# A nanobody against a Shewanella TraR/DksA family regulator

The target was a TraR/DksA family transcriptional regulator from Shewanella.

Target sequence: MAINTSAELSDEQLAFLQKLLNDELRKVNGNIDQLEAQTEATSKCSHLDAVDLASQIAAQRAAHSVLESQRQQLSEIERAMARLKVGTYGLCEQTGEPIGFERLAVLPWARHTVT

Starting nanobody, numbered sequentially along the chain: QVQLVESGGGLVQAGGSLRLSCAVSGRISSFAVLGWFRQAPGKEREFVATIITRNGATLYADSVKGRFTISRDTAKNMVFLQMNSLKIEDTALYYCAVPQNEHVARPSDSNEYDYWGQGTQVTVSS

Structure prediction before any mutation:
């Protein structure tokens, strides 16, 4: 594993950001589990009339939209955690320059500097 | 629409302590960041400290790190700045500030903040 000090993050800052990433990972996984359980429970109700079915489909579509958003956030968090392991966390993916602690404190899975 | 009122400033000897308070008319949990800035006569307004409400991260200017502590009381809609080991260079008018935008990219940049108090004067004497 390469250690990359060019990100200009102290050990304390890295530990804090890693904790933030872990906390967000737990939240997102919990949200996904809850939404998947809701979707599964809804799909078991097959004895609905036309009005109830239309309401159920609308609710399912809204839940799928939120679920897709959560899965996208999970992918970003996992990408940031993988970069921690290989030592590239905190470097802009486009330029290689430090993203900076203040930006990462706001958005721990940021991939680019603020322009 | 959002009002901020700073208090707790005053005259203090070098090495002393003060605690600044900021009463906010809105719910402080709904602002992306809660910040303190200061402006000395003839100088530009400078960043002092901020707290990021979503995750509790704190950021400090290098000149105050280790001496100043930002905190909040969400139930009372108050923001605080505990200032220890005060130096003559800390003499300034201190402002609390909050943004309107829910997304703040640079918490240390005063341009990110939309609502400002009138400020409270801190004067440090030798």
């Amino acid at each position: 594993m390469a250690i990359n000090t060019s990100a200009e993050l102290s050990d304390e800052q890295l530990a804090f950001l890693q904790k933030l990433l872990n906390d967000e990972l737990r939240k997102v996984n919990g949200n996904i589990d809850q939404l998947e359980a809701q979707t599964e429970a809804t799909s078991k109700c097959s004895h609905l009339d036309a009005v109830d079915l239309a309401s159920q489909i609308a609710a399912q579509r809204a839940a799928h939209s939120v679920l897709e958003s959560q899965r996208q956030q999970l992918s970003e968090i996992e990408r940031a955690m993988a970069r921690l392991k290989v030592g590239t966390y905190g470097l802009c993916e486009q330029t290689g320059e430090p993203i900076g602690f203040e930006r990462l404190a706001v958005l721990p899975w940021a991939r680019h500097t603020v322009t | 629409q959002v009002q901020l009122v700073e208090s707790g400033g005053g005259l203090v000897q070098a090495g002393g302590s003060l605690r600044l308070s900021c009463a906010v008319s809105g719910r402080i949990s709904s602002f992306a960041v809660l910040g303190w800035f200061r402006q000395a006569p003839g100088k530009e307004r400078e960043f002092v400290a901020t707290i990021i409400t979503r995750n509790g991260a704190t950021l400090y200017a290098d000149s105050v790190k280790g001496r100043f502590t930002i905190s909040r009381d969400t139930a009372k809609n108050m923001v605080f700045l505990q200032m220890n080991s005060l130096k003559i260079e800390d003499t300034a008018l201190y402002y609390c500030a909050v943004p309107q935008n829910e997304h703040v990219a640079r918490p240390s940049d005063s341009n990110e903040y939309d609502y400002w108090g009138q400020g409270t004067q801190v004067t440090v004497s030798s």

All structures and effects on binding were computational predictions, and none was measured.

## The loops around target E102 and V106

Step 1, I52->V + P107->F, was predicted to be deleterious, so the starting design remained the parent. Binder I52 in CDR2 had packed against target A105 and V106, and binder P107 in CDR3 against target E102 and V106. Valine shortened one side chain while phenylalanine enlarged the other, but the variant could not be placed reliably, and this step alone could not separate their effects.

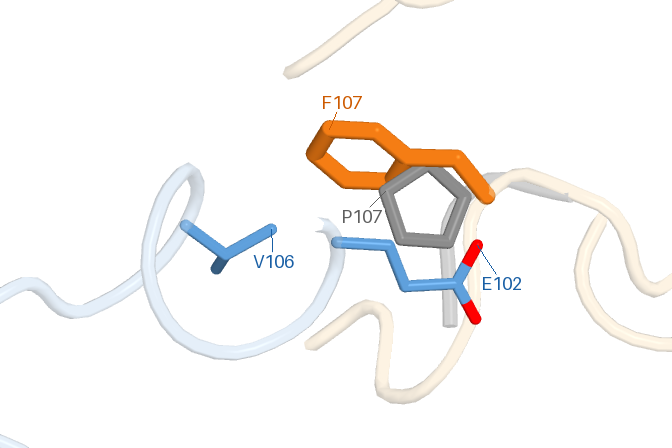
P107->F is overlaid on the parent's pose near target E102 and V106, with the old side chain gray, the new one orange and target residues blue. Only one of the repeated predictions is pictured each time, with dashes for its possible hydrogen bonds; the discussion ignores those that don't recur across predictions.

Step 2, A105->P + S108->T, was also predicted to be deleterious. In CDR3, binder A105 had rested on target V114, while S108 made backbone and side-chain hydrogen bonds to target E102. No dependable complex emerged. Proline's rigidity or threonine's branching may have disturbed the loop.

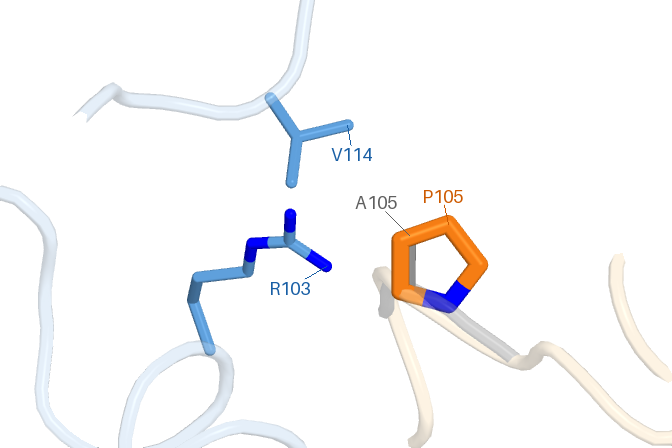
Binder A105->P is overlaid on the parent's pose beside target R103 and V114.

For step 3, T58->N + R106->E, the prediction was again deleterious. Binder T58 in CDR2 had no consistent target contact, whereas R106 in CDR3 had leaned on target V114. Reversing a charge near the acidic target E102 was a plausible cost, though the variant's placement was uncertain.

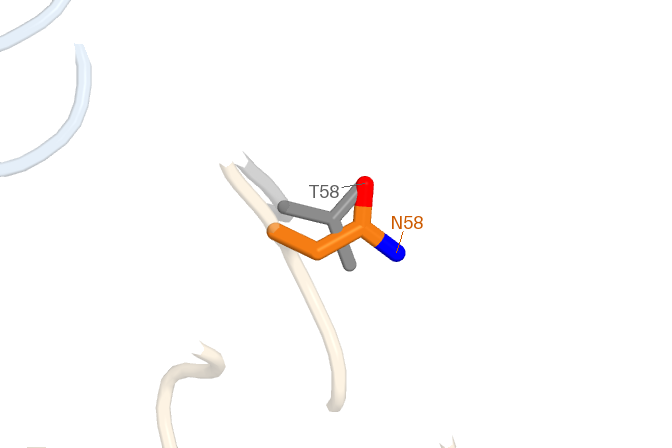
T58->N is overlaid on the parent's pose, with no target residue close enough to draw.

Step 4, P107->F alone, was predicted to be strongly beneficial and gave the new parent. Binder F107 lost proline's contact with target V106, but still packed on target E102 and added a backbone hydrogen bond to it. Elsewhere, binder R54 met target W109, binder L59 shifted from target E102 to F16, and binder A105 formed a backbone-to-backbone hydrogen bond with target R103. Binder N55 lost its bond to target A105, and binder R106 left target V114.

Replacing proline freed a backbone NH and supplied a broad ring, either of which may have helped seat the loop. The comparison also implicated I52->V in step 1, since those two variants differed only there.

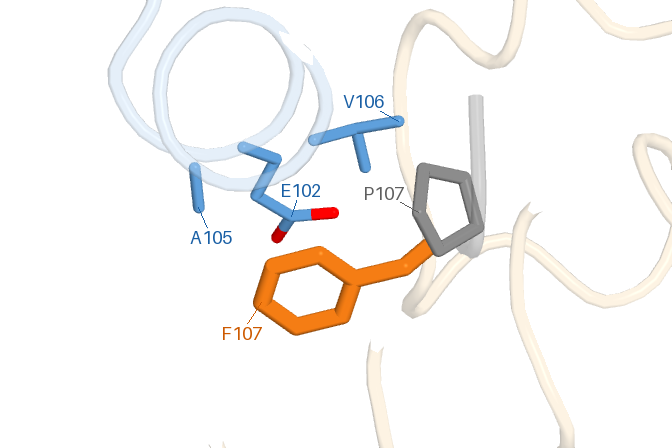
P107->F is shown with target E102, A105 and V106.

Step 5, P99->I + S108->R, was predicted to be beneficial, and both mutations were carried forward. Binder position 99 in CDR3 made no lasting target contact before or after. R108 kept the backbone hydrogen bond to target E102 and replaced serine's side-chain bond with packing and a salt bridge. Binder N55 regained its bond to target A105, and target V106 gained packing from binder E102 while its backbone lost a hydrogen bond from binder R54. The charge pairing may have helped, but so might a change in loop shape from I99.

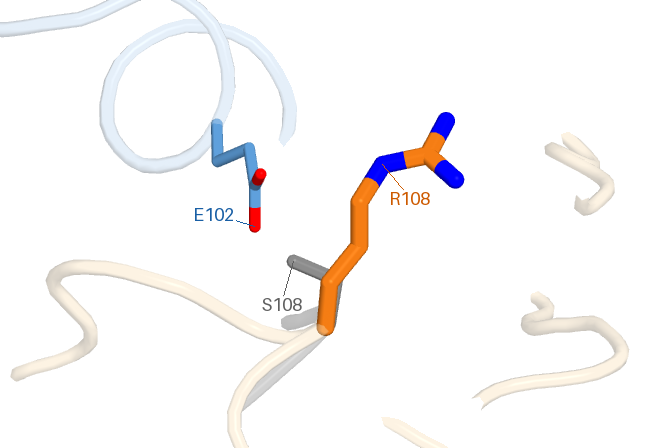
S108->R is shown with target E102.

## CDR2 beside target L20, E24 and W109

In step 6, N55->R + E102->K was predicted to be strongly deleterious. Binder N55 had packed on target L20 and hydrogen-bonded to the backbone of target A105, while binder E102 had touched target V106. The variant had no trustworthy binding arrangement. Arginine may have been too long for asparagine's niche, or the charge reversal in CDR3 may have been responsible.

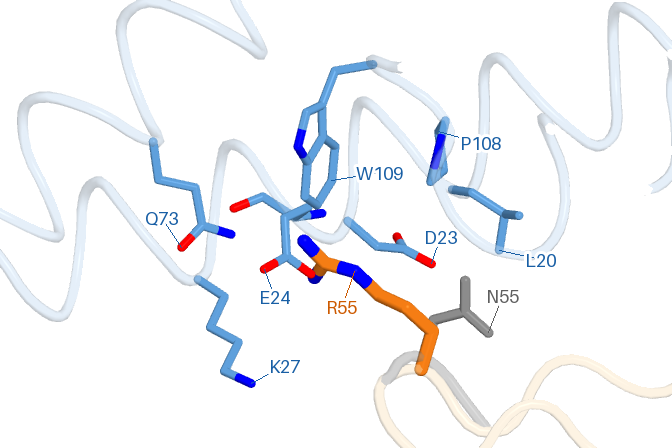
N55->R is overlaid on the parent's pose near target residues including L20, E24, K27 and W109.

Step 7, R54->D + R106->I, likewise drew a strongly deleterious prediction. Binder R54 had lain against target W109, whereas binder R106 only grazed target E102. The new contacts could not be established. Aspartate would offer less packing surface and might repel target E24, the salt-bridge partner of R54 in the starting design, but its effect was not isolated.

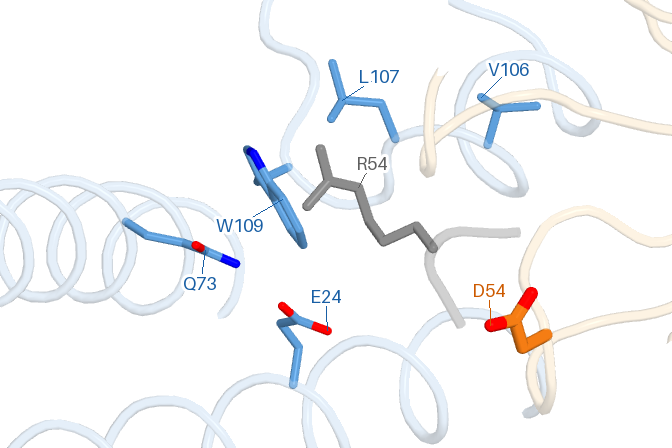
R54->D is overlaid on the parent's pose near target residues including E24, V106 and W109.

## CDR3 along target R103 and V114

The single mutation of step 8, A105->Y, was predicted to be strongly deleterious. Binder A105 had packed on target V114 with its backbone bonded to that of target R103. With tyrosine, no convincing complex was found, suggesting that this close approach left little room for a large ring.

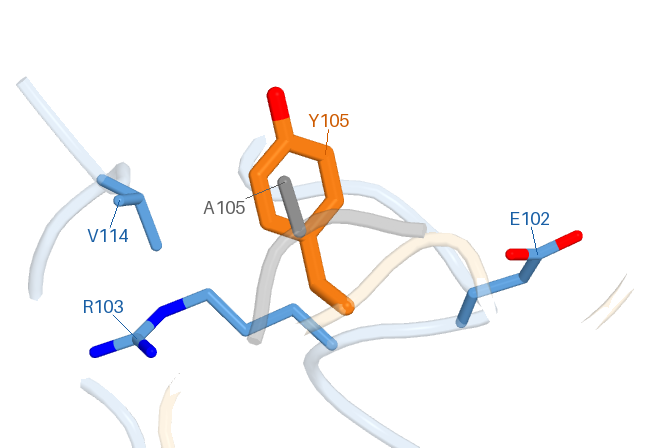
Binder A105->Y is shown with target E102, R103 and V114.

Step 9, H103->N + R108->S, was predicted to be beneficial and became the parent. Binder position 103 traded packing on target V114 for a hydrogen bond to target R103, a suitable partner for asparagine's amide oxygen. The restored S108 gave up the salt bridge but held target E102 through backbone and side-chain hydrogen bonds. Target V106 gained contact with binder V33 in CDR1 and lost packing from binder E102. The salt bridge was therefore dispensable in this combination, although neither mutation could be credited alone.

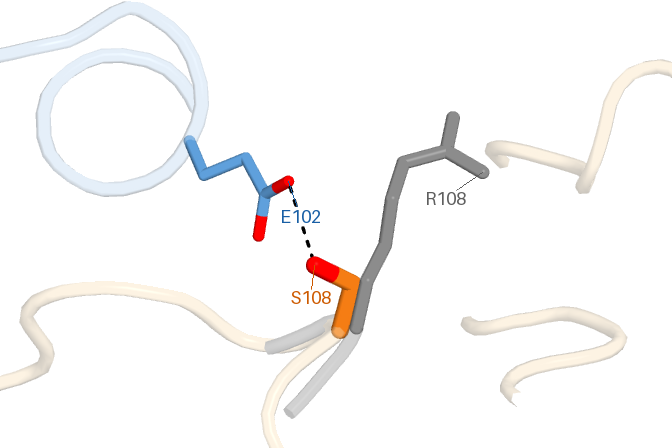
R108->S is shown with target E102.

## The target helix from F101 to V106

Step 10, I52->P + R54->Y, was predicted to be strongly deleterious. Binder I52 had covered target A105 and V106, and in this parent R54 both paired with target E24 and packed on target W109. The variant's position was unresolved. Proline may have distorted CDR2, and tyrosine could not supply arginine's positive charge.

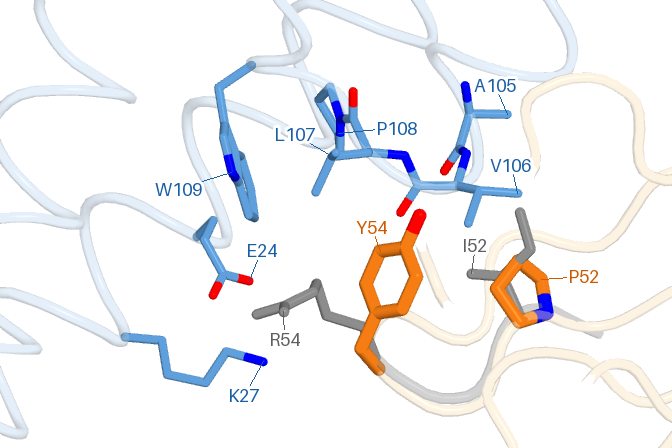
I52->P + R54->Y is overlaid on the parent's pose near target residues including E24, A105, V106 and W109.

For step 11, E102->Q + F107->L, the predicted effect was strongly deleterious. Binder position 102 only brushed target R103, V106 and L107 in either form. Binder L107 preserved the backbone bond and packing with target E102 and also reached V106. Binder V33 and V104, however, lost their packing on target V106, and binder A57 replaced L59 against target F16. These shifts may have outweighed the preserved local contacts.

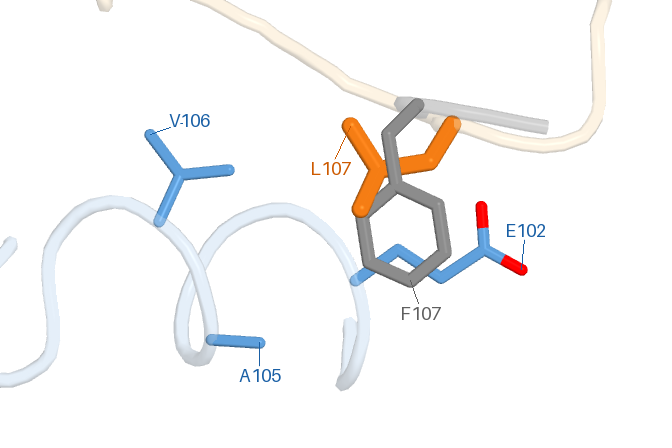
Binder F107->L is shown with target E102, A105 and V106.

Step 12, L34->M + F107->P, was predicted to be deleterious. Neither residue at binder position 34 in CDR1 engaged the target consistently. Proline regained packing on target V106 but lost the backbone bond to target E102. Binder L59 left target F16, while binder A57 settled against target F16 and L20. The result agreed with step 4, although M34 may have contributed.

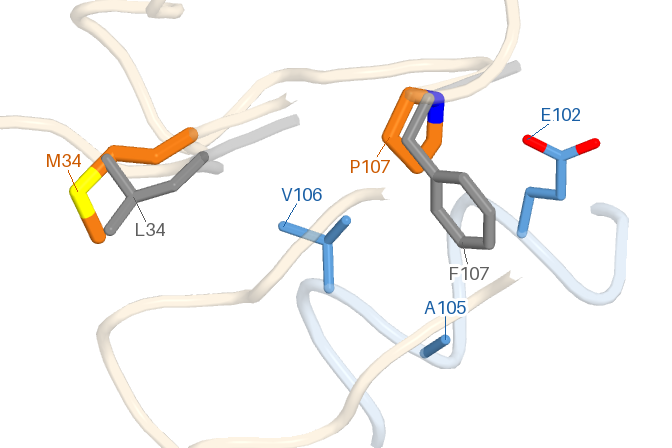
L34->M + F107->P is shown with target E102, A105 and V106.

## The side chain facing target R103

Step 13, N103->Q, was predicted to be neutral, and the parent was retained. The longer amide lost the hydrogen bond and merely skimmed target R103 and V114, while binder E102 regained packing on target V106. Either that bond mattered little or the new packing compensated.

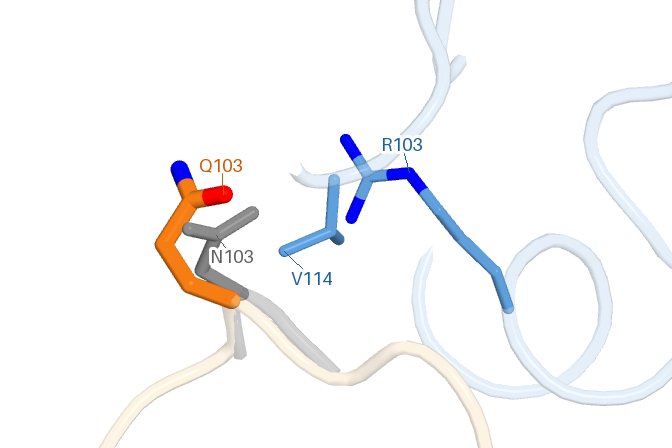
N103->Q is shown with target R103 and V114.

At the same position, N103->Y in step 14 was predicted to be strongly deleterious. Asparagine had bonded to target R103, but the tyrosine variant could not be positioned with confidence. Since histidine, asparagine and glutamine had all been accommodated, excess bulk seemed a likelier cause than the loss of that bond.

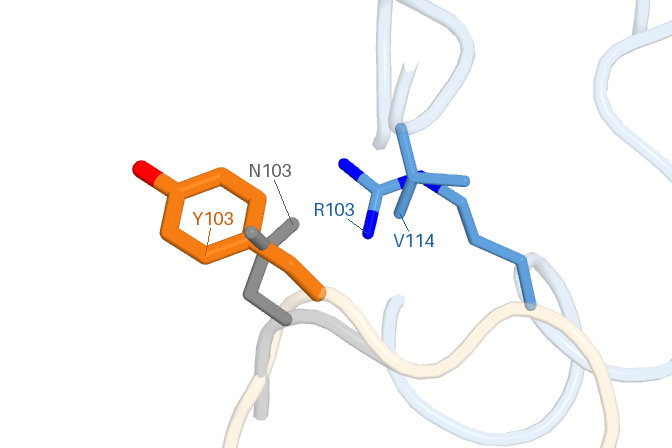
N103->Y is shown with target R103 and V114.

## The hydrophobic surface of target F16, L20 and V106

Step 15, A57->E + V104->E, was predicted to be strongly deleterious. Binder A57 in CDR2 had sat at the fringe of target F16 and L20, and V104 in CDR3 had packed on target V106. No reliable arrangement was obtained. Both mutations put carboxylates near nonpolar groups, where shedding water would probably be costly.

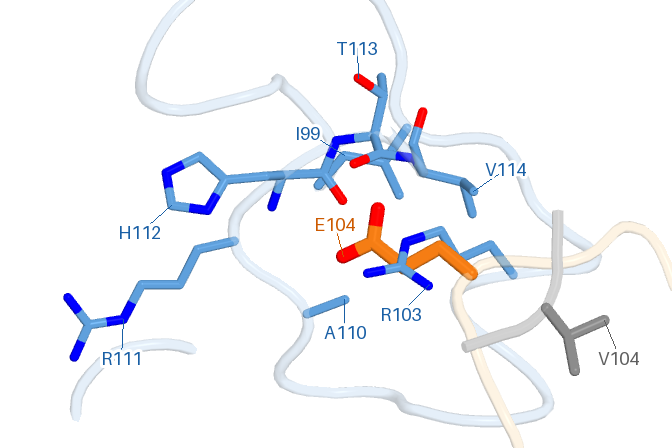
V104->E is overlaid on the parent's pose near target residues including R103, R111, H112 and V114.

In step 16, L59->Y + F107->I gave a strongly deleterious prediction. Binder Y59 in CDR2 kept leucine's contacts with target F16 and F101 and added target A105. Binder I107 retained the backbone bond and packing with target E102, while binder A57 and E102 gained packing on target F16 and V106, respectively. The contacts did not explain this result.

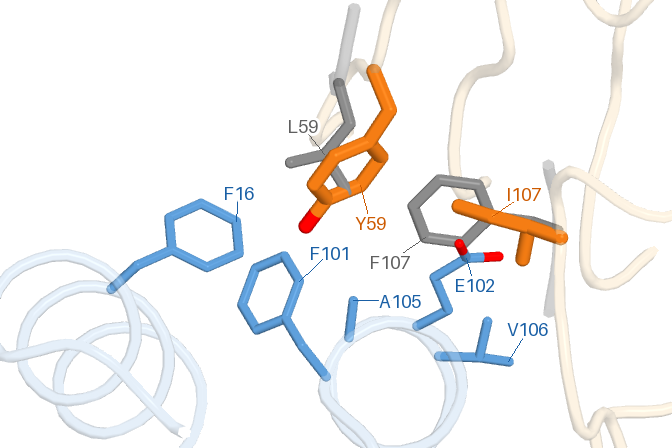
L59->Y + F107->I is shown with target F16, F101, E102, A105 and V106.

Step 17, N55->D, was predicted to be strongly deleterious. Binder N55 had packed on target L20 and bonded to the backbone of target A105, and the variant yielded no credible complex. Aspartate has nearly the same shape, but its side chain is charged and cannot donate a hydrogen bond. The site therefore probably favored a neutral donor.

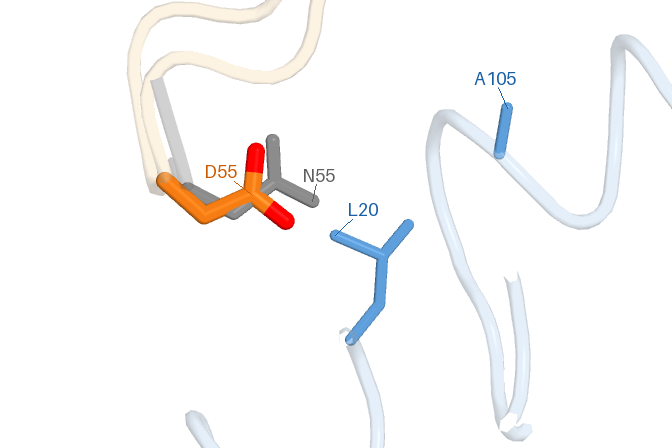
N55->D is overlaid on the parent's pose beside target L20 and A105.

## The whole interface

The best design came from step 9 and carried P99->I + H103->N + P107->F, with position 108 back at serine. Together, these mutations were predicted to be strongly beneficial relative to the start, and the interface was modelled with confidence.

Final nanobody: QVQLVESGGGLVQAGGSLRLSCAVSGRISSFAVLGWFRQAPGKEREFVATIITRNGATLYADSVKGRFTISRDTAKNMVFLQMNSLKIEDTALYYCAVIQNENVARFSDSNEYDYWGQGTQVTVSS

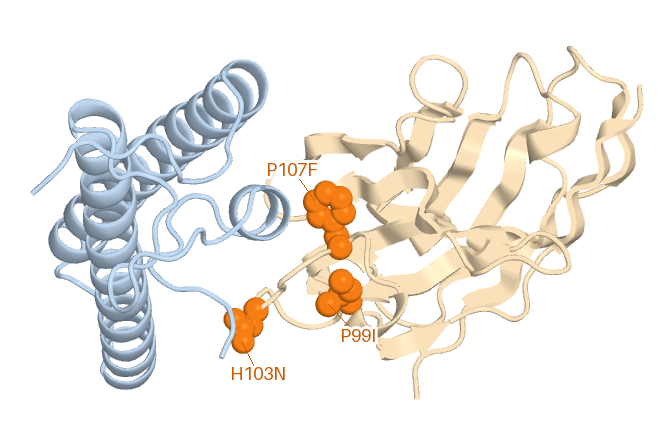
The final complex is shown with the target pale blue, the binder pale orange and the side chains that differ from the start as orange spheres.

In CDR3, the predictions favored a backbone able to hydrogen-bond to target E102 and R103. Phenylalanine at binder position 107 had the clearest support, while leucine and isoleucine fared poorly in paired mutations despite keeping the backbone bond. Binder position 105 suited a small alanine, 103 an amide, and 108 either serine or arginine facing target E102.

Across the nonpolar surface, the favored design placed binder V33, I52 and V104 on target V106, and binder L59 on target F16 and F101. Beside these, it kept a neutral donor at binder N55 and a long, positive side chain at R54, reaching target E24 and W109.

The predictions argued most directly against tyrosine at binder positions 103 and 105, aspartate at 55, valine at 52 and proline at 107. Acidic residues at binder positions 54, 57, 104 and 106 also looked unfavorable, although that evidence came only from paired mutations.